Mutating a nanobody against a DUF1801 domain-containing protein

The target is a DUF1801 domain-containing protein from Actinomycetes, possibly a single domain of it: MAKTHPHIESPTPEDLTRVAGERPLVDVYLALHQLVIDTLPGIANSVDTVDAAIGYGAHQYGYNGWGMAAVMPYTKWVSLTLMKGSQLDDPAGLLTGSASMRHIKLASLEDLEARRDGIVALTIAASEMNS

The starting nanobody, numbered sequentially along the chain like the target: EVQLVESGGGLVQPGGSLRLSCAASGYVSSINVMGWYRQAPGKGREFVAAITSGGYTSYADSVKGRFTISRDNSKNTVYLQMNSLRAEDTAVYYCAALVFTGTIENYWGQGTQVTVSS

All structures and outcomes here are computed predictions, and none has been measured in an assay.

1. The first design has histidine in place of Phe100, in the binder's CDR3 loop. The starting nanobody cannot be placed reliably on the target, so Phe100 has no assignable partners. The design is predicted to bind more weakly, and the start remains the running best. The mutant has no reliable placement either, so contacts cannot explain the difference.

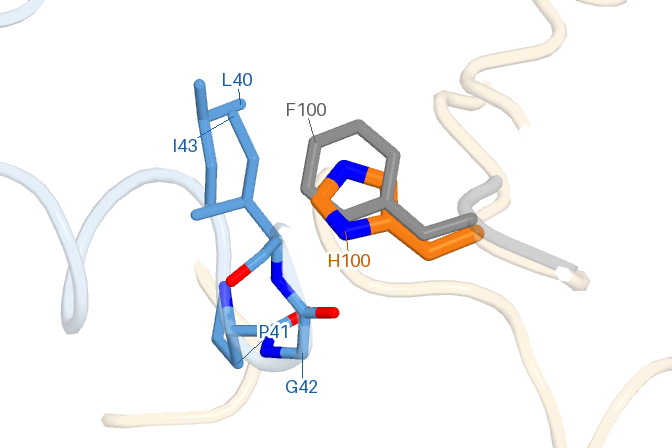
Histidine (new, orange) in place of Phe100 (old, gray), with the old binder laid onto the new pose near target residues Leu40, Pro41, Gly42 and Ile43 (blue). These views use one predicted model apiece and draw its polar contacts as dashes; the text goes by what most predictions agree on, which may be fewer bonds.

2. This design puts phenylalanine in place of Thr103, another CDR3 residue with no assignable partners. Predicted affinity is higher, and the design becomes the running best. The complex now has a credible arrangement, in which Phe103 lies against the target's Arg116. An aromatic ring suits the long chain and flat charged group of arginine, which may help settle the loop.

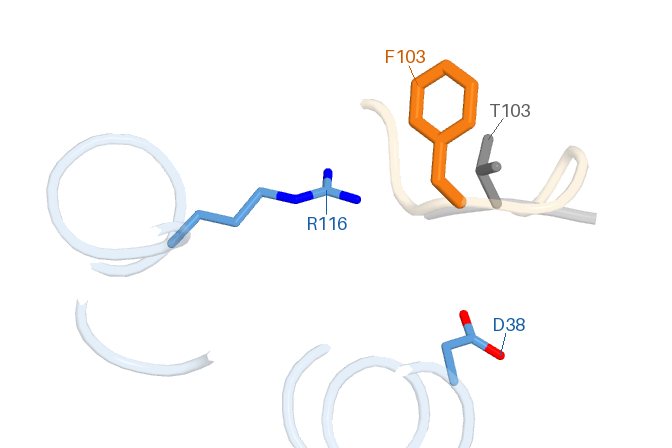
Phenylalanine in place of Thr103, with target residues Asp38 and Arg116.

3. With Phe103 carried forward, the next mutation is aspartate in place of Ile104 in CDR3. The isoleucine rests on Ala31, Gln34 and Leu35 of a target helix, and its backbone forms a hydrogen bond to the target's Arg116. The design is expected to be a much weaker binder and is set aside. No dependable complex emerges, probably because a charged group pays to shed its water and gains little from this largely nonpolar patch.

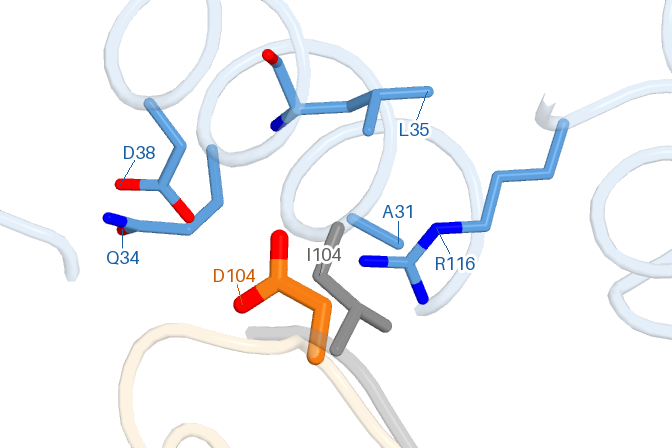
Aspartate in place of Ile104, laid onto the earlier pose, with target residues Ala31, Gln34, Leu35, Asp38 and Arg116.

4. Here the binder has threonine in place of Val28, a CDR1 residue that makes no consistent contact with the target. It is a far poorer predicted binder, with no reliable docking, and valine stays. The contacts do not explain this, although an effect on the loop's own shape is possible.

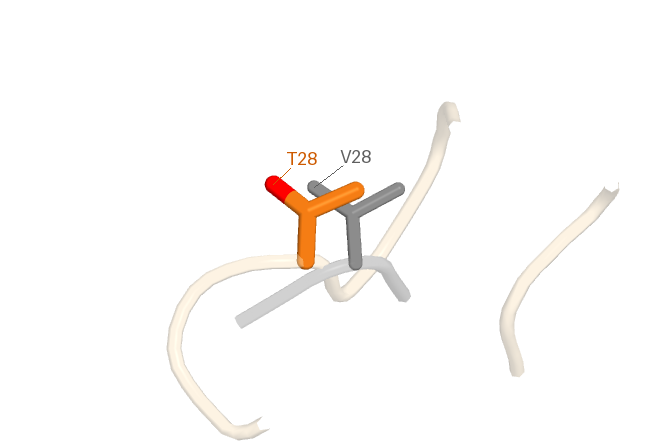
Threonine in place of Val28, with no target residue close enough to be drawn.

5. Two CDR2 mutations come together: histidine in place of Tyr56 and tryptophan in place of Tyr59. Tyr56 leans on the target's Thr17 and Arg18, while Tyr59 only grazes its Glu22, Arg23 and Pro24. Predicted affinity is much lower, and neither mutation is kept. The binder's position becomes uncertain. Histidine may cover less surface, or tryptophan may crowd the target loop, but the two effects cannot be separated.

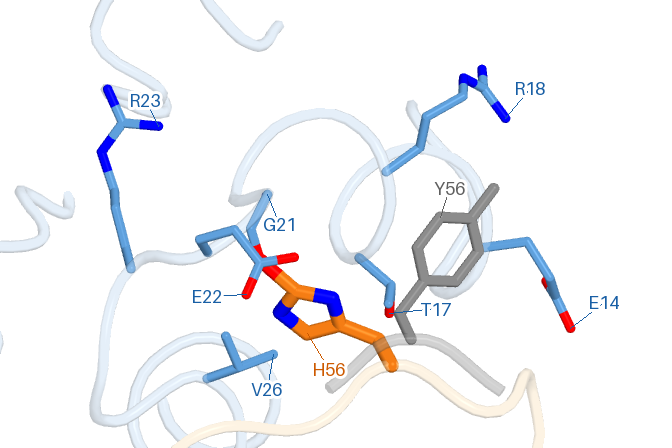
Histidine in place of Tyr56, with target residues Glu14, Thr17, Arg18, Gly21, Glu22, Arg23 and Val26.

6. The design combines leucine in place of Val33 in CDR1 with arginine in place of Asn106 in CDR3. Val33 touches the target's Asp27. Asn106 sits against the target's Leu109 and Glu113, with hydrogen bonds to Glu113 and the Leu109 backbone. The pair is predicted to bind far more weakly, so the running best stands. The model finds no convincing fit. Arginine could in principle pair with glutamate, but it may be too long to reproduce the asparagine's bonds. The larger leucine could equally be responsible.

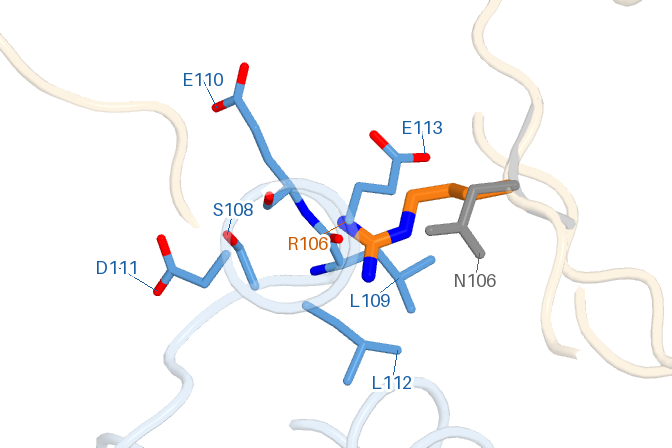
Arginine in place of Asn106, laid onto the earlier pose, with target residues Ser108 through Glu113.

7. This design has phenylalanine in place of Leu98 and tryptophan in place of Phe100, both in CDR3. Leu98 contacts the target's Asp27 and Ala31, and Phe100 contacts Leu30, Ala31 and Gln34 on the same helix. It is far inferior by the score and is dropped. Its placement is unresolved. Both mutations add bulk against the helix, so crowding is plausible, though neither can be singled out.

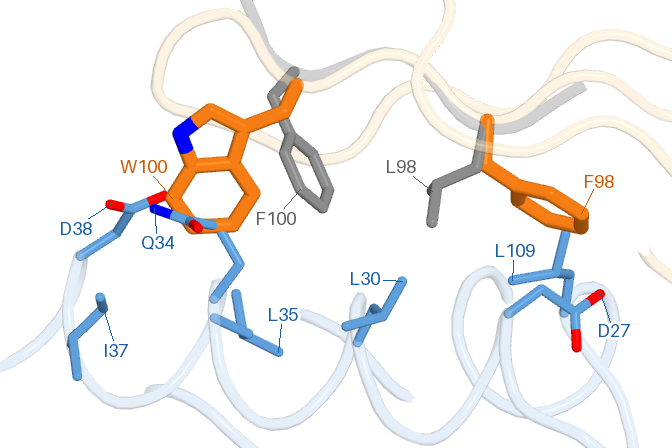
Phenylalanine in place of Leu98 and tryptophan in place of Phe100, laid onto the earlier pose, with target residues including Asp27, Leu30, Gln34, Leu35 and Leu109.

8. In CDR2, leucine goes in place of Gly54 and glutamate in place of Tyr59. The glycine has no regular partner on the target, and the tyrosine just brushes the target's Glu22, Arg23 and Pro24. The design is predicted to bind much more tightly and becomes the running best, with both mutations carried forward. Leu54 packs against the target's Glu14, Thr17 and Arg18, while Glu59 makes no lasting contact.

Other contacts shift too. The binder's Val33 reaches the target's Val26, and its framework Arg45 gains a salt bridge and a backbone hydrogen bond with the target's Glu110. The binder's Phe47 leaves the target's Asp27, and its Ser58 loses hydrogen bonds to the backbone of the target's Leu25 and Val26. Leucine plausibly covers the carbon-rich parts of polar side chains that glycine left exposed, but replacing Tyr59 may also let the binder reseat, so the gain belongs to the pair.

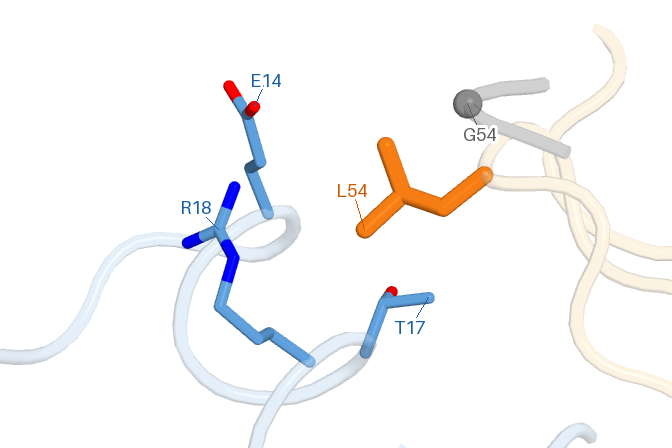
Leucine in place of Gly54, with target residues Glu14, Thr17 and Arg18.

9. The mutation is proline in place of Leu98, which in the running best lies across the target's Asp27, Leu30 and Ala31. The design is expected to be a far weaker binder, and leucine is retained. No trustworthy complex is found. Proline has less reach and constrains the backbone, so it may both lose packing and distort CDR3.

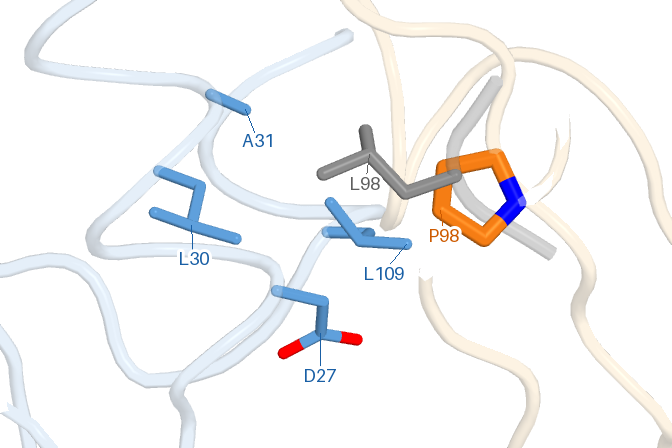
Proline in place of Leu98, laid onto the earlier pose, with target residues Asp27, Leu30, Ala31 and Leu109.

10. This design has proline in place of Tyr56, whose side chain now spans the target's Thr17, Arg18 and Gly21. Predicted affinity is lower, and tyrosine stays. Pro56 touches only Gly21, and the binder's Leu98 loses contact with the target's Ala31. The small ring apparently cannot cover the end of the target helix as tyrosine does.

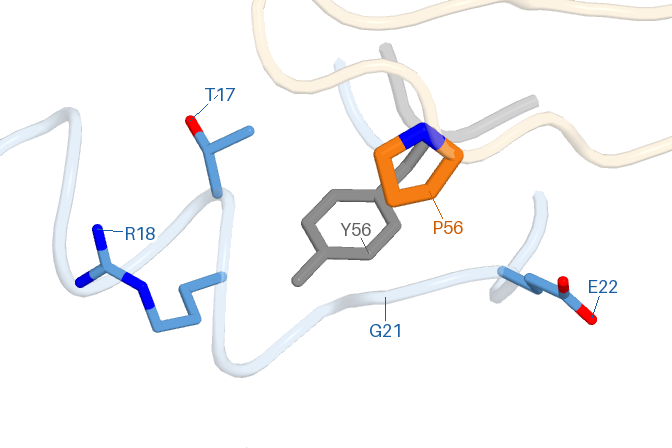
Proline in place of Tyr56, with target residues Thr17, Arg18, Gly21 and Glu22.

11. Next comes tyrosine in place of Phe100, which in the running best rests on the target's Leu30 and Gln34. The design is a poorer predicted binder and is not kept. Tyr100 holds on to Gln34 and reaches the target's Pro13, but gives up Leu30. The binder's Tyr56 also slips off the target's Thr17, and its Asn106 no longer packs against Glu113. The added hydroxyl may push the ring out of its nonpolar seat and tilt the binder.

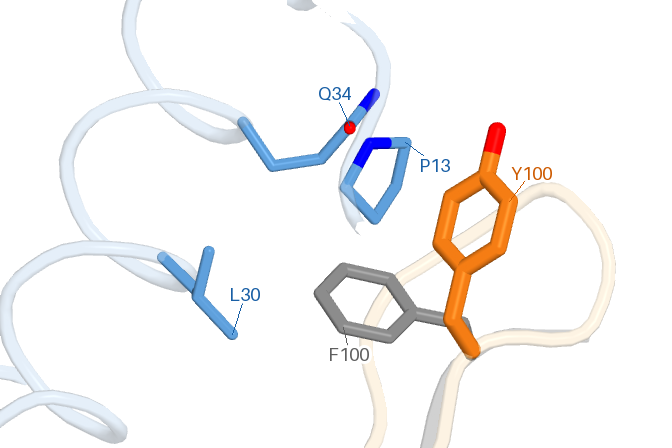
Tyrosine in place of Phe100, with target residues Pro13, Leu30 and Gln34.

12. The design pairs asparagine in place of Val33 with histidine in place of Leu54. Val33 sits on the target's Val26 and Asp27, and Leu54 on its Glu14, Thr17 and Arg18. It is predicted to bind much more weakly, leaving the running best unchanged. The binder no longer has a well-defined position. Each mutation makes a nonpolar contact more polar, and either or both could account for the loss.

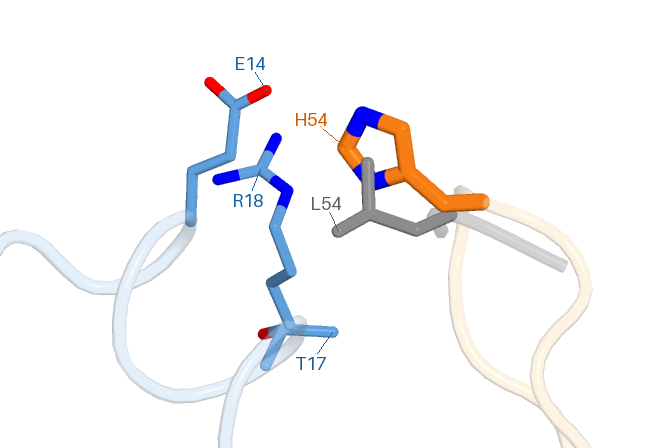
Histidine in place of Leu54, laid onto the earlier pose, with target residues Glu14, Thr17 and Arg18.

13. Here there is tryptophan in place of Asn106, which lies against the target's Leu109 and Glu113 and forms a hydrogen bond to the latter. The design is far inferior by the score, so asparagine remains. The docking is again uncertain. Together with the arginine in design 6, though that was one of two mutations, this suggests a site suited to a compact hydrogen-bonding side chain.

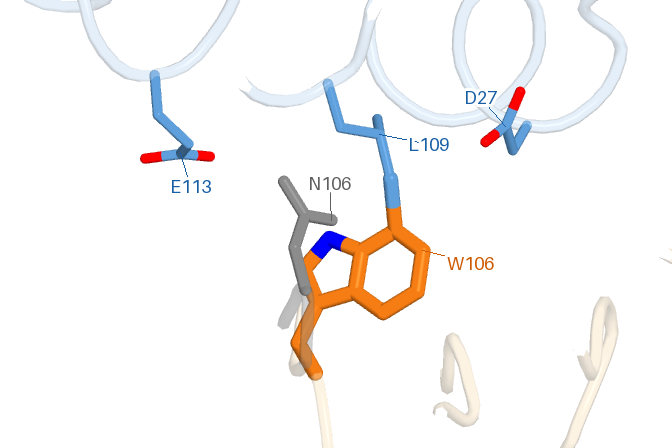
Tryptophan in place of Asn106, with target residues Asp27, Leu109 and Glu113.

14. The binder has glutamine in place of Phe100, the residue resting on the target's Leu30 and Gln34. Predicted affinity is far lower, and the mutation is discarded. No reliable arrangement results. An amide could in principle bond to Gln34, but it is probably a poor partner for Leu30, in keeping with the results for histidine and tyrosine here.

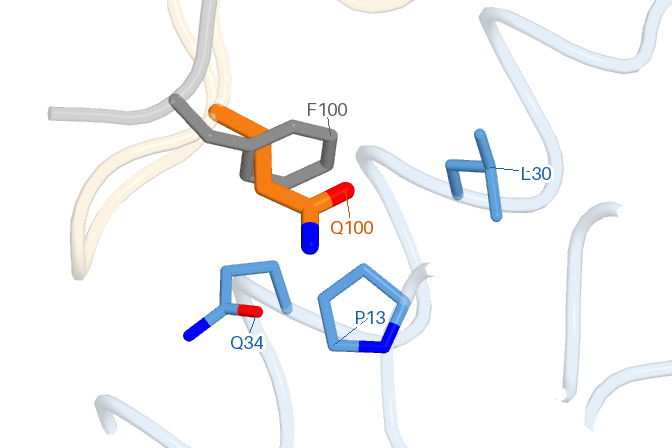
Glutamine in place of Phe100, laid onto the earlier pose, with target residues Pro13, Leu30 and Gln34.

15. This design puts leucine in place of Phe100, again at the contact with the target's Leu30 and Gln34. It is expected to be a stronger binder and becomes the running best. Leu100 keeps both partners and adds the target's Pro13, while the binder's Ile104 picks up the target's Leu35. Tyrosine also reached Pro13, so that contact alone is an unlikely explanation. More probably, a smaller, wholly nonpolar side chain can reach it without leaving Leu30.

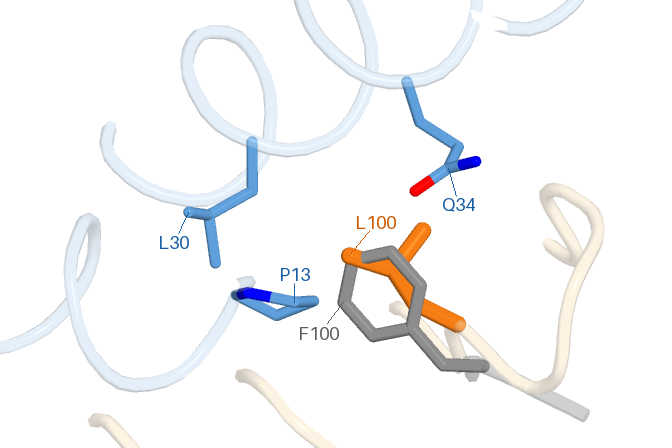
Leucine in place of Phe100, with target residues Pro13, Leu30 and Gln34.

Design 15 is the best overall. It carries Leu54, Glu59, Leu100 and Phe103, has a confidently modelled interface, and is predicted to bind far more tightly than the start.

Its sequence is: EVQLVESGGGLVQPGGSLRLSCAASGYVSSINVMGWYRQAPGKGREFVAAITSLGYTSEADSVKGRFTISRDNSKNTVYLQMNSLRAEDTAVYYCAALVLTGFIENYWGQGTQVTVSS

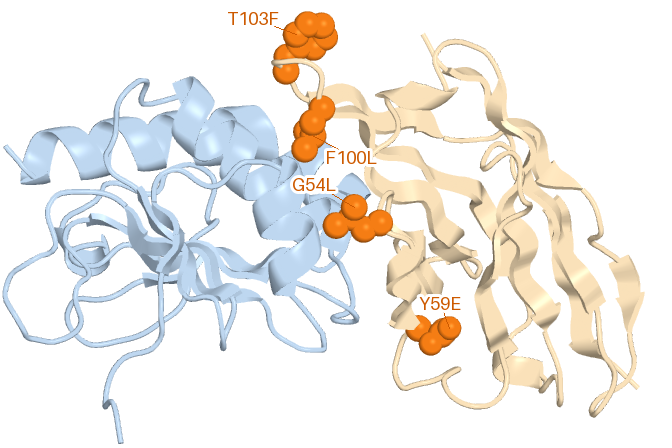
The whole final complex, with the target in pale blue, the binder in pale orange and the side chains that differ from the start as orange spheres.

The predictions favor medium-sized nonpolar side chains along the target helix that bears Asp27, Leu30, Ala31, Gln34 and Leu35, supplied by the binder's Val33, Leu98, Leu100 and Ile104. In CDR2 they favor broad coverage of the target's Thr17 and Arg18, by Tyr56 and probably Leu54, whose benefit is not separated from that of Glu59. Phe103 improves the prediction when introduced, although its contact with the target's Arg116 is not a steady part of the final interface.

Polar contacts complete the modelled site. A compact residue at binder position 106 bonds to the target's Glu113, and framework Arg45 pairs with the target's Glu110. The binder's Tyr37 bonds to the target's Asp27 and Leu109 backbone, and its Ser58 to the target's Arg23 backbone, while framework Phe47 and Trp108 add packing. Of these, only position 106 has been varied. The predictions disfavor polar groups at binder position 100, aspartate at 104, bulk at 106 and proline at 56 or 98. They also favor keeping Val28, even though it makes no steady contact with the target.